# Shaping a Minibinder for a Bacterial Carbon-Nitrogen Hydrolase

The target is a carbon-nitrogen hydrolase family protein from a Rhodothermaceae bacterium. Its site combines loops with short helical stretches, presenting hydrophobic, polar and charged groups side by side.

Target sequence: MKVVARDLTVALISEIFSSERELVDCLEHAHDQDAALAILPELPFNLWSPATKAVCAEDAEGPGGLRENMLCAAAKKAGIAVLGGVIRRDSGGLRTNLALLSDSHGCIIGSSAKHVLPDEEGFWECDHYRPSEDPPRIIEFTGIKLGVQICSDANRPTAAQLLAAQGVQVILAPRATSPSSWKRWRLAYQAMALTCSAWVVSVGRPRPEFGVDMGGPSLVVNPMGEVLLETTDRIAVTTLNLSAVEDARQSYPGYLVWAAKMYVAGWAEVHENHIQQRVT

Starting binder, 66 residues: MSLIERLRRAADRGDDDEFERLASKAQLLRIRLQQEADQSDDPAVRAAAEQLDREFAEVRERYLRR

In silico complex, binder last:
């Protein structure tokens, strides 16, 4: 019998929810197929408000808000861990796009805030929330090292390499993207999986919203950069072999920790030049 | 004027900013009403939640077809 920590069965659920009952139904279906973790799209309890620059107070919540409670209650009822998300409002009124991981007991065990925000037609995210200044970190799940890269985070590889240097095994990539750009996104996810020696699991918002052409398939890429699943099914379940991460690291090592000092110096210089330009 | 009527008007006028702002309010209300319906024995609460969902879907379709 194989040790449980060597495999992770995941459910990719490409749907937006306003009902705990509907969410529980999907999660129970996933759990019946032995999924231990379900991944939802970017901001799965919100409409895609960044379609315009119009900001609404009702899109955001503090800790323990209605959307967080719906996520946690559904995870507990279905007995499955779930990655969802909210627009989090802090005590100072600032907003972030926050992925939240609930365990199967309905407890939040990790979070990750989006740090690369689009500022373009149909994706006016800079008007709706601010980029995180908190670097991405491992979330421990049953002995498995998870990382999160929300949408455009994944299409700028610096943060994923930081997760790789921390030993990430599975990168979860909820997104809000158009089918017309899918070839570029698939390429970005394949490159991330290969260069990080990690599984990549991506789930997107499933249909057009407010005139923005949302859609495109759910995706699973192995640590060698091979696409193992690409589907527009509402729910898909698959098993990730975690020994593939160790195998990939041996055959294609990244050596990322060895360069850390040089990267710190280089990015510090870039940052200083940017600050001086804005001041002047 | 009801939230759904305001949404319909914004859709008809092509006022994207107002439609989105009102839609965000409706989304939060839908979540809250669904939660209340799950916690209530009163079938009228469930019926209200279902009616809002139907009306919201209709106005979103109206908006997409404009």
């Amino acid at each position: 019998m194989k040790v449980v920590a060597r495999d992770l069965t995941v459910a990719l659920i490409s749907e937006i929810f306003s009902s705990e009952r509907e969410l529980v139904d999907c999660l129970e279906h996933a759990h019946d197929q032995d999924a231990a973790l379900a991944i939802l799209p970017e901001l799965p309890f919100n409409l895609w408000s960044p379609a315009t620059k119009a900001v609404c107070a009702e899109d955001a919540e503090g800790p323990g808000g209605l959307r967080e409670n719906m996520l946690c209650a559904a995870a507990k009822k279905a007995g499955i861990a779930v990655l969802g998300g909210v627009i989090r409002r802090d005590s100072g009124g600032l907003r972030t796009n926050l992925a939240l991981l609930s365990d199967s007991h309905g407890c939040i065990i990790g979070s990750s805030a989006k740090h690369v925000l689009p500022d373009e037609e149909g994706f006016w995210e800079c008007d709706h929330y601010r980029p995180s200044e908190d670097p991405p970190r491992i979330i421990e799940f049953t002995g498995i090292k998870l990382g999160v890269q929300i949408c455009s985070d994944a299409n700028r590889p610096t943060a994923a390499q930081l997760l790789a240097a921390q030993g990430v095994q599975v990168i979860l990539a909820p997104r809000a993207t158009s089918p017309s750009s899918w070839k570029r996104w698939r390429l970005a996810y394949q490159a991330m999986a290969l260069t990080c020696s990690a599984w990549v699991v991506s789930v997107g918002r499933p249909r057009p919203e407010f005139g923005v052409d949302m859609g495109g398939p759910s995706l699973v890429v192995n640590p060698m950069g091979e696409v193992l699943l690409e589907t527009t099914d509402r729910i898909a379940v698959t098993t990730l072999n975690l020994s593939a991460v160790e195998d990939a690291r041996q055959s294609y090592p990244g050596y990322l920790v060895w360069a850390a000092k040089m990267y710190v110096a280089g990015w510090a210089e870039v940052h200083e030049n940017h600050i001086q330009q804005r001041v002047t | 004027m009801s939230l759904i009527e305001r949404l319909r008007r914004a859709a008809d006028r092509g006022d994207d900013d107002e439609f989105e702002r009102l839609a965000s309010k409706a989304q939060l209300l839908r979540i809250r009403l669904q939660q209340e319906a799950d916690q209530s024995d009163d079938p009228a609460v469930r019926a209200a939640a279902e009616q809002l969902d139907r009306e919201f879907a209709e106005v979103r379709e109206r908006y997409l077809r404009r």

The binder lays its second helix across the site, from the target's Thr52, Ala54 and Phe210 at one end, past Leu47 and Asp59, to Ser18, Ser19 and Arg21 at the other. Its third helix adds flanking contacts.

All structures and binding effects described here are computed, and none has been measured. Each round makes a replacement in the reference, the best design up to that point, and is judged against it.

## Round 1: S24R

With S24R, predicted binding is greatly reduced, and the starting design remains the reference. The binder's Ser24, in the second helix, hydrogen-bonds to the target's Ser49 and Asp59 and rests against Cys56. The arginine variant yields no reliable bound arrangement, so its contacts cannot be interpreted. A plausible cause is that a long side chain does not fit where serine sits so close to the target.

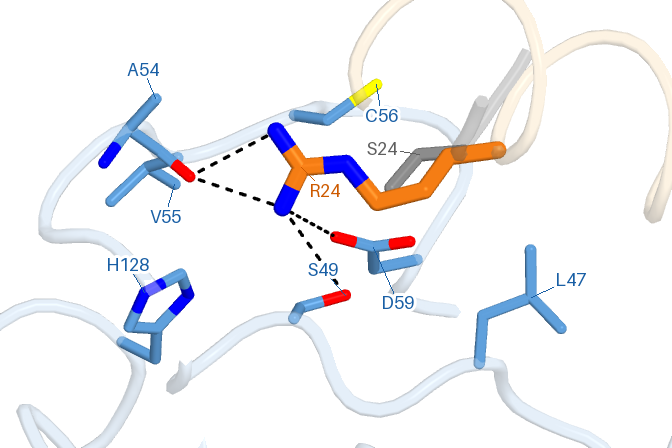
S24R near the target's Ser49, Cys56 and Asp59, with the old side chain in gray, the new one in orange and target residues in blue. Here and below, any dashes link polar atoms that lie close in one sampled model; the text counts only contacts that most of the models share.

## Round 2: Q34H

The Q34H variant is a better predicted binder and becomes the reference. Position 34 lies late in the second helix, where glutamine and histidine both lean on the target's Ser19. Elsewhere, the binder's Gln27 gains a hydrogen bond to the backbone of target Phe17, and its Leu64 reaches Phe210, while its Glu20 leaves Ala51. The more rigid imidazole ring may seat the helix a little differently, although the local contact alone does not explain the gain.

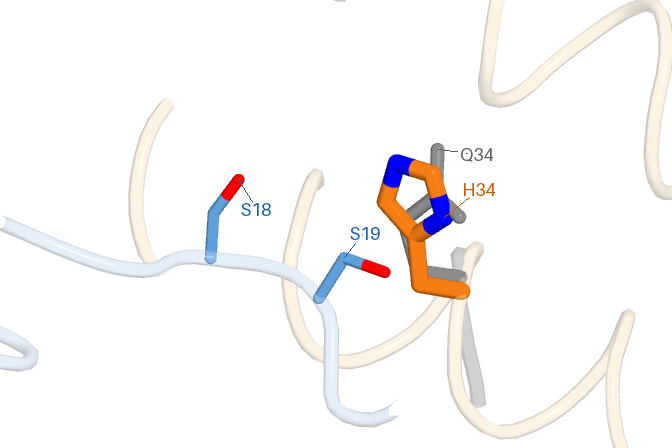
Q34H beside the target's Ser18 and Ser19.

## Round 3: S24R

Made in the design carrying His34, S24R scores far below the reference in silico and is dropped. Like serine, the arginine hydrogen-bonds to the target's Ser49 and touches Cys56. It also forms a salt bridge with Asp59 and bonds to the backbone of Ala54.

Nearby, however, the binder's Asp17 loses target Ala54, and its Glu20 loses both its packing against Ser49 and its bond to the Thr52 backbone. Accommodating arginine appears to disturb this end of the helix, and a new, distant salt bridge from binder Glu50 to target Arg21 does not compensate.

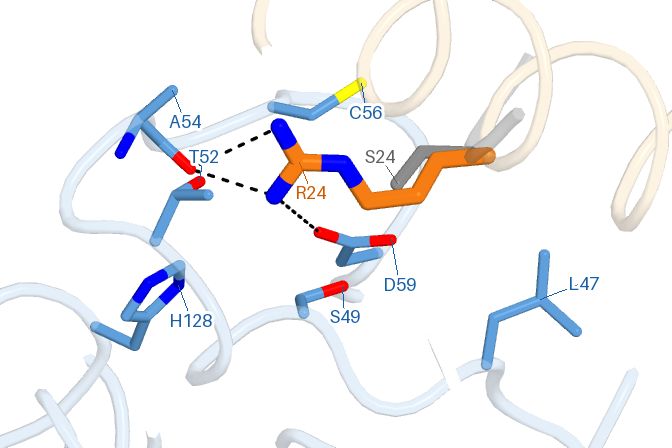
S24R among the target's Ser49, Ala54, Cys56 and Asp59.

## Round 4: Q27F

Q27F is expected to give a weaker binder, so Gln27 stays. From the middle of the second helix, this glutamine hydrogen-bonds to the backbone of the target's Phe17 and Phe45 and lies against Leu47. Phenylalanine touches all of these, along with Ile16, Ser18 and Asn46, but its ring cannot make the same bonds. Wider packing seems a poor exchange for satisfying the polar backbone groups of the target's loops.

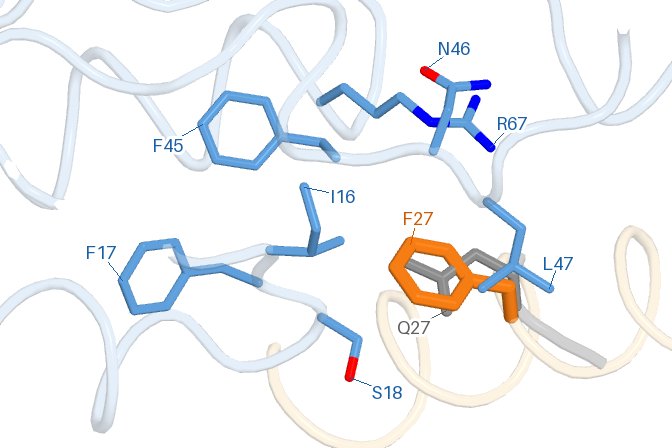
Q27F surrounded by the target's Ile16, Phe17, Ser18, Phe45, Asn46 and Leu47.

## Round 5: L64R

Predicted binding is essentially unchanged by L64R, and the reference keeps leucine. Leu64, near the end of the binder's third helix, touches the target's Phe210, whereas arginine finds no lasting partner. This contact appears dispensable, perhaps because the binder's Phe19, Ala23 and Tyr63 already cover the same ring.

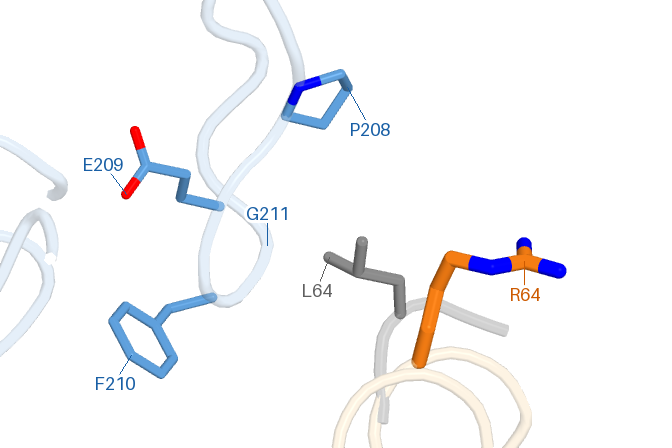
L64R near the target loop from Pro208 to Gly211, including Phe210.

## Round 6: S24L

S24L underperforms the reference in silico by a wide margin and is not kept. Leucine packs against the target's Ser49, Cys56 and Phe210 but gives up serine's hydrogen bonds to Ser49 and Asp59. Neighboring contacts also go: binder Asp17 with target Ala54, binder Glu20 with the Thr52 backbone, and the packing of binder Lys25 on target Glu58. Since a charged and a hydrophobic replacement disturb the same region, bulk is the likely common problem.

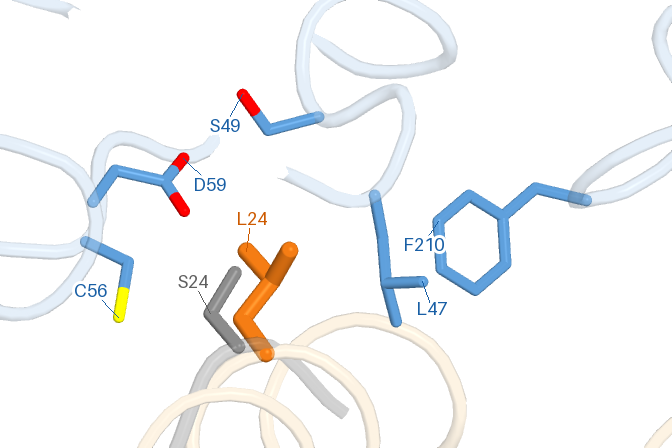
S24L beside the target's Ser49, Cys56, Asp59 and Phe210.

## Round 7: D17Q

The D17Q variant scores about level with the reference in silico, and Asp17 is retained. Near the start of the binder's second helix, aspartate and glutamine both rest on the target's Ala54. An alanine methyl group offers nothing to pair with, so the negative charge probably contributes little here.

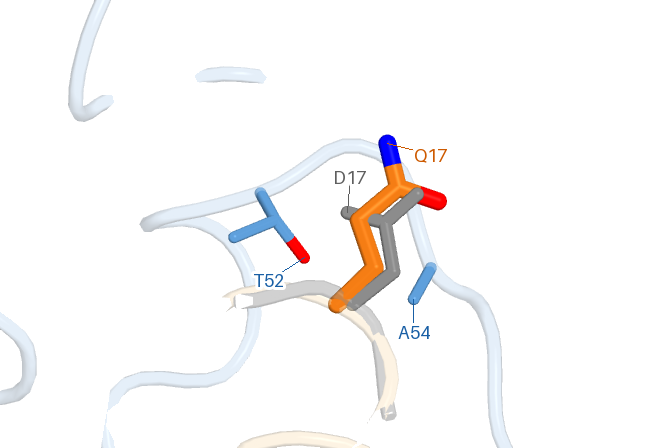
D17Q next to the target's Thr52 and Ala54.

## Round 8: Q27A

Q27A makes a much poorer predicted binder and is set aside. Alanine still touches the target's Leu47 but cannot hydrogen-bond to the backbone of Phe17 or Phe45. Small gains elsewhere, including binder Leu28 against target Leu66, do not offset the loss. Phenylalanine was less costly, which suggests that position 27 needs both to fill space and to form hydrogen bonds. Glutamine does both.

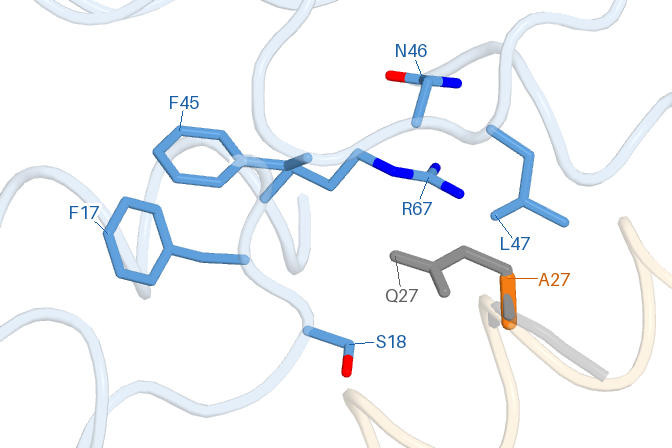
Q27A facing the target's Phe17, Phe45 and Leu47.

## Round 9: D53I

Predicted binding falls sharply with D53I, leaving the reference as it is. Asp53, in the binder's third helix, lies near the target's Glu22, and removing such a like-charge pairing might seem helpful. Yet isoleucine makes no stable target contact, and the second helix rearranges its contacts: binder Asp17 leaves target Ala54, and binder Glu20 loosens its hold on Thr52, while a few packing contacts appear farther along. The effect seems indirect, possibly acting through the binder's own fold.

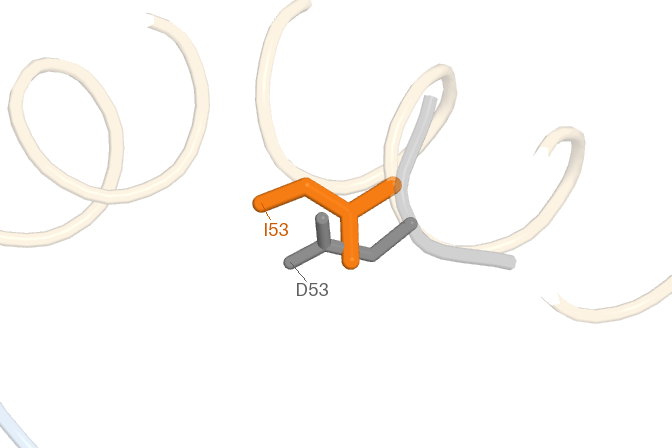
D53I, with the old binder superimposed on the new pose and no target residue close enough to be drawn.

## Round 10: E20V

E20V improves predicted binding, and the design with Val20 and His34 becomes the reference. The binder's Glu20, early in the second helix, packs against the target's Ser49, Thr52 and Phe210 and hydrogen-bonds to the side chain and backbone of Thr52. Valine keeps the packing without those bonds, and binder Ser24 also loses its bond to target Ser49.

The gain therefore comes despite weaker hydrogen bonding. A carboxylate is costly to strip of water, and a compact hydrophobic group probably sits more comfortably between the threonine and the aromatic ring.

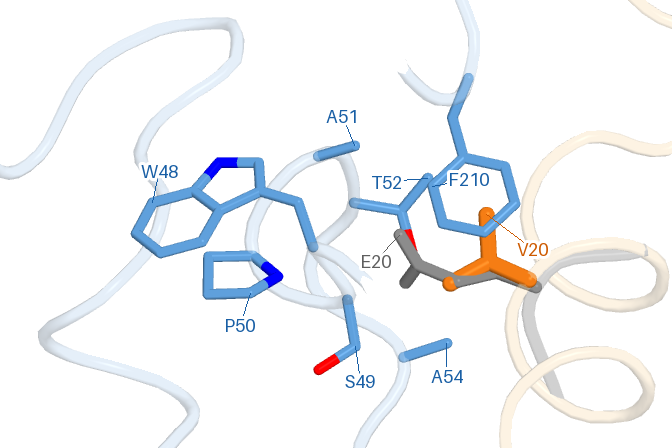
E20V amid the target's Ser49, Thr52 and Phe210.

## Round 11: R30Q

R30Q leaves predicted binding about the same and is not adopted. Arg30, in the binder's second helix, touches and hydrogen-bonds to the target's Ser18, while glutamine only touches it. Meanwhile binder Gln27 trades its bond to the Phe17 backbone for bonds to target Ser18 and Arg67. This polar network seems able to reorganize at little cost.

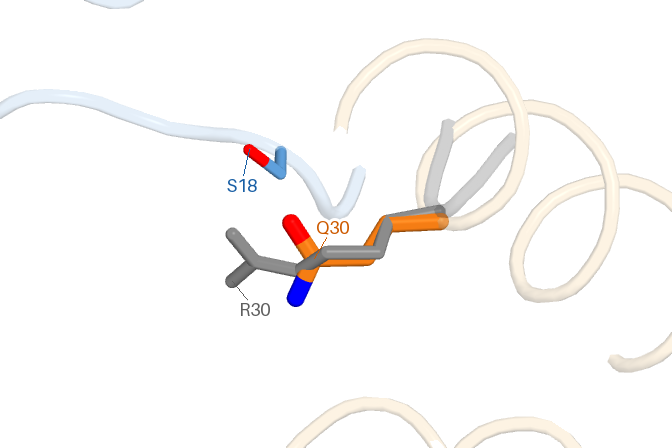
R30Q alongside the target's Ser18.

## Round 12: S24R

In the design carrying Val20, S24R is expected to give a far weaker binder, and serine stays. Here Ser24 touches the target's Cys56 and hydrogen-bonds to Asp59. Arginine again forms a salt bridge with Asp59 and bonds to the Ala54 backbone, but binder Val20 loses target Ser49 and binder Gln27 loses its bond to Phe17. The penalty thus does not depend on glutamate at binder position 20, which fits a shortage of room at position 24 itself.

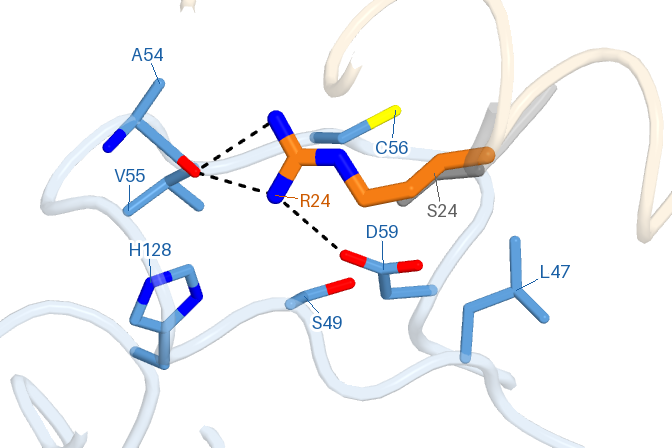
S24R close to the target's Ser49, Ala54, Cys56 and Asp59.

## Round 13: D53Y

The D53Y variant scores well below the reference in silico, a large loss, and is discarded. Tyrosine removes the like-charge pairing with the target's Glu22 but finds no steady partner. Binder Gln27 switches from the Phe17 backbone to target Ser18 and Arg67, and binder Arg30 loses its bond to Ser18. Much the same shifts were harmless in round 11, so the contacts do not explain this result. As with isoleucine, a structural role for the aspartate is possible but unproven.

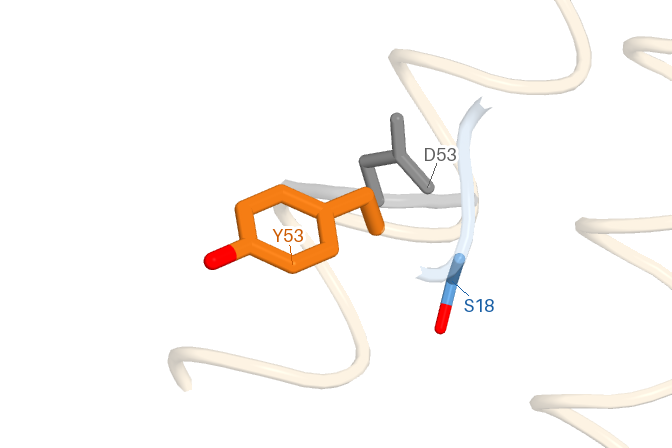
D53Y with the target's Ser18.

## Round 14: R46Q

With R46Q, the design is neither a better nor a poorer predicted binder, and Arg46 remains. This third-helix arginine lies against the target's Arg21, bringing positive charges together. Glutamine substitutes a hydrogen bond to Arg21, and binder Leu28 picks up target Leu66. The tidier chemistry brings no clear benefit, perhaps because water already screens the charges at this edge of the interface.

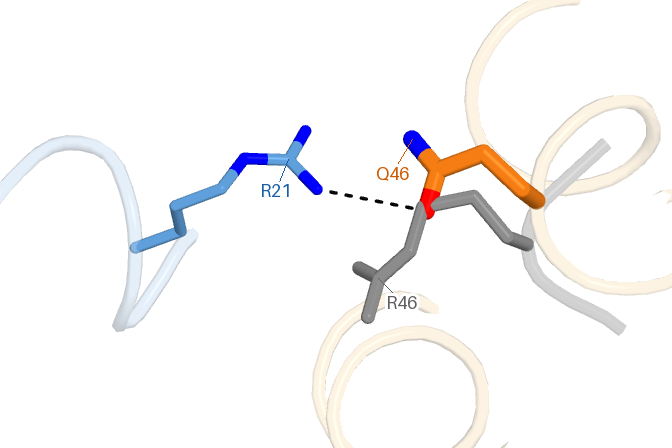
R46Q opposite the target's Arg21.

## Round 15: I31E

I31E performs on a par with the reference in silico and is not carried forward. The binder's Ile31, in the second helix, contacts the target's Ser18, Leu66, Arg67 and Met70. Glutamate keeps these partners and adds a salt bridge to Arg67, while binder Gln27 shifts its bond from Phe17 to Ser18. The new attraction may simply balance the cost of placing a charge beside leucine and methionine.

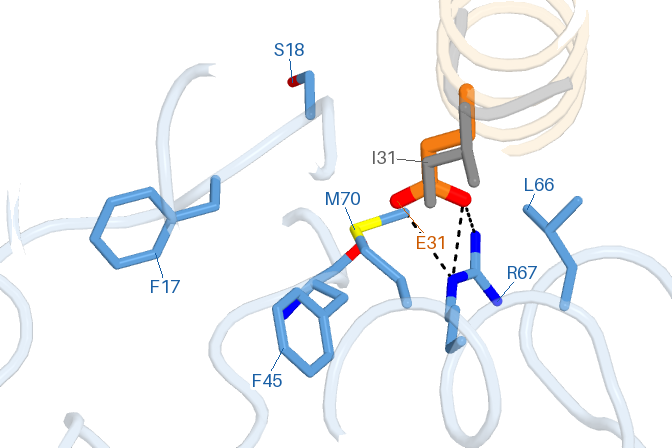
I31E among the target's Ser18, Leu66, Arg67 and Met70.

## Round 16: D16E

After D16E, predicted binding is effectively unchanged, and the reference stands. At the start of the binder's second helix, aspartate and glutamate alike only graze the target's Thr52. A distant hydrogen bond appears between binder Gln35 and the backbone of target Leu66, without evident benefit. One extra methylene group seems to matter little at this rim.

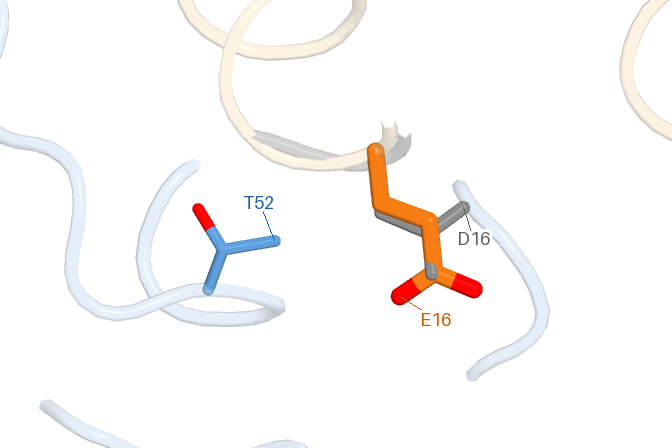
D16E near the target's Thr52.

## Round 17: D17I

The D17I variant scores much the same as the reference in silico, so aspartate is kept. The binder's Asp17 rests on the target's Ala54, whereas isoleucine merely brushes Ala54 and Thr52. Acidic, neutral polar and hydrophobic side chains all fare alike here, suggesting that this position carries little of the interface.

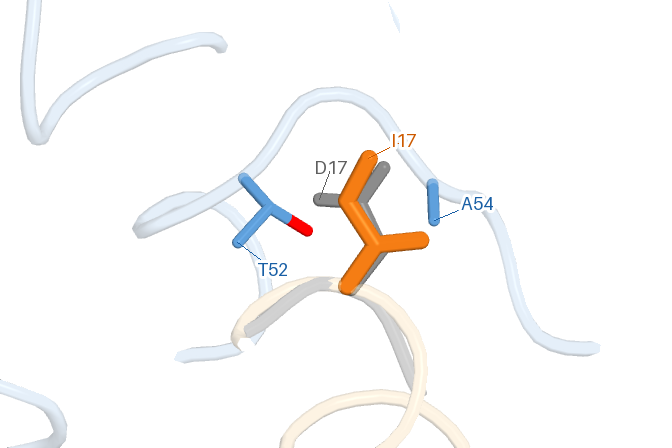
D17I beside the target's Thr52 and Ala54.

## What the target asks of a binder

The best design carries E20V/Q34H. It is expected to be a much stronger binder than the starting design, and its interface is modelled with confidence.

Final binder: MSLIERLRRAADRGDDDEFVRLASKAQLLRIRLHQEADQSDDPAVRAAAEQLDREFAEVRERYLRR

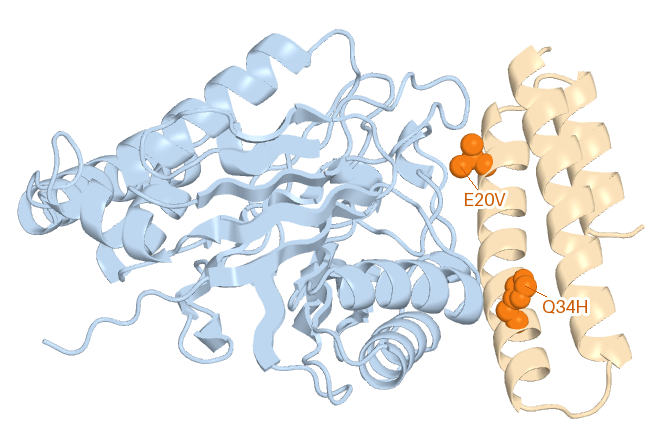
The final complex, with the target in pale blue, the binder in pale orange and the side chains that differ from the start as orange spheres.

The predictions favor an interface carried by the binder's second helix. Position 20 prefers compact, hydrophobic valine to glutamate against the target's Thr52 and Phe210. Position 24 favors small, polar serine facing Cys56 and Asp59. Position 27 favors glutamine, whose amide reaches the backbone of Phe17 and Phe45, and position 34 prefers histidine to glutamine beside Ser19.

Supporting contacts come from the binder's Phe19, Ala23 and Tyr63 around target Phe210, its Phe56 on Leu47, and its Lys25 paired with target Glu58, although none of these was varied. Binder positions 16, 17, 30, 31, 46 and 64 tolerate the replacements tried, with no predicted reward for an added salt bridge or a relieved charge repulsion.

The predictions argue against bulk at binder position 24, even when it brings a salt bridge, and against losing the amide at position 27. They also disfavor large hydrophobic side chains in place of the binder's Asp53, despite its proximity to a negative charge on the target.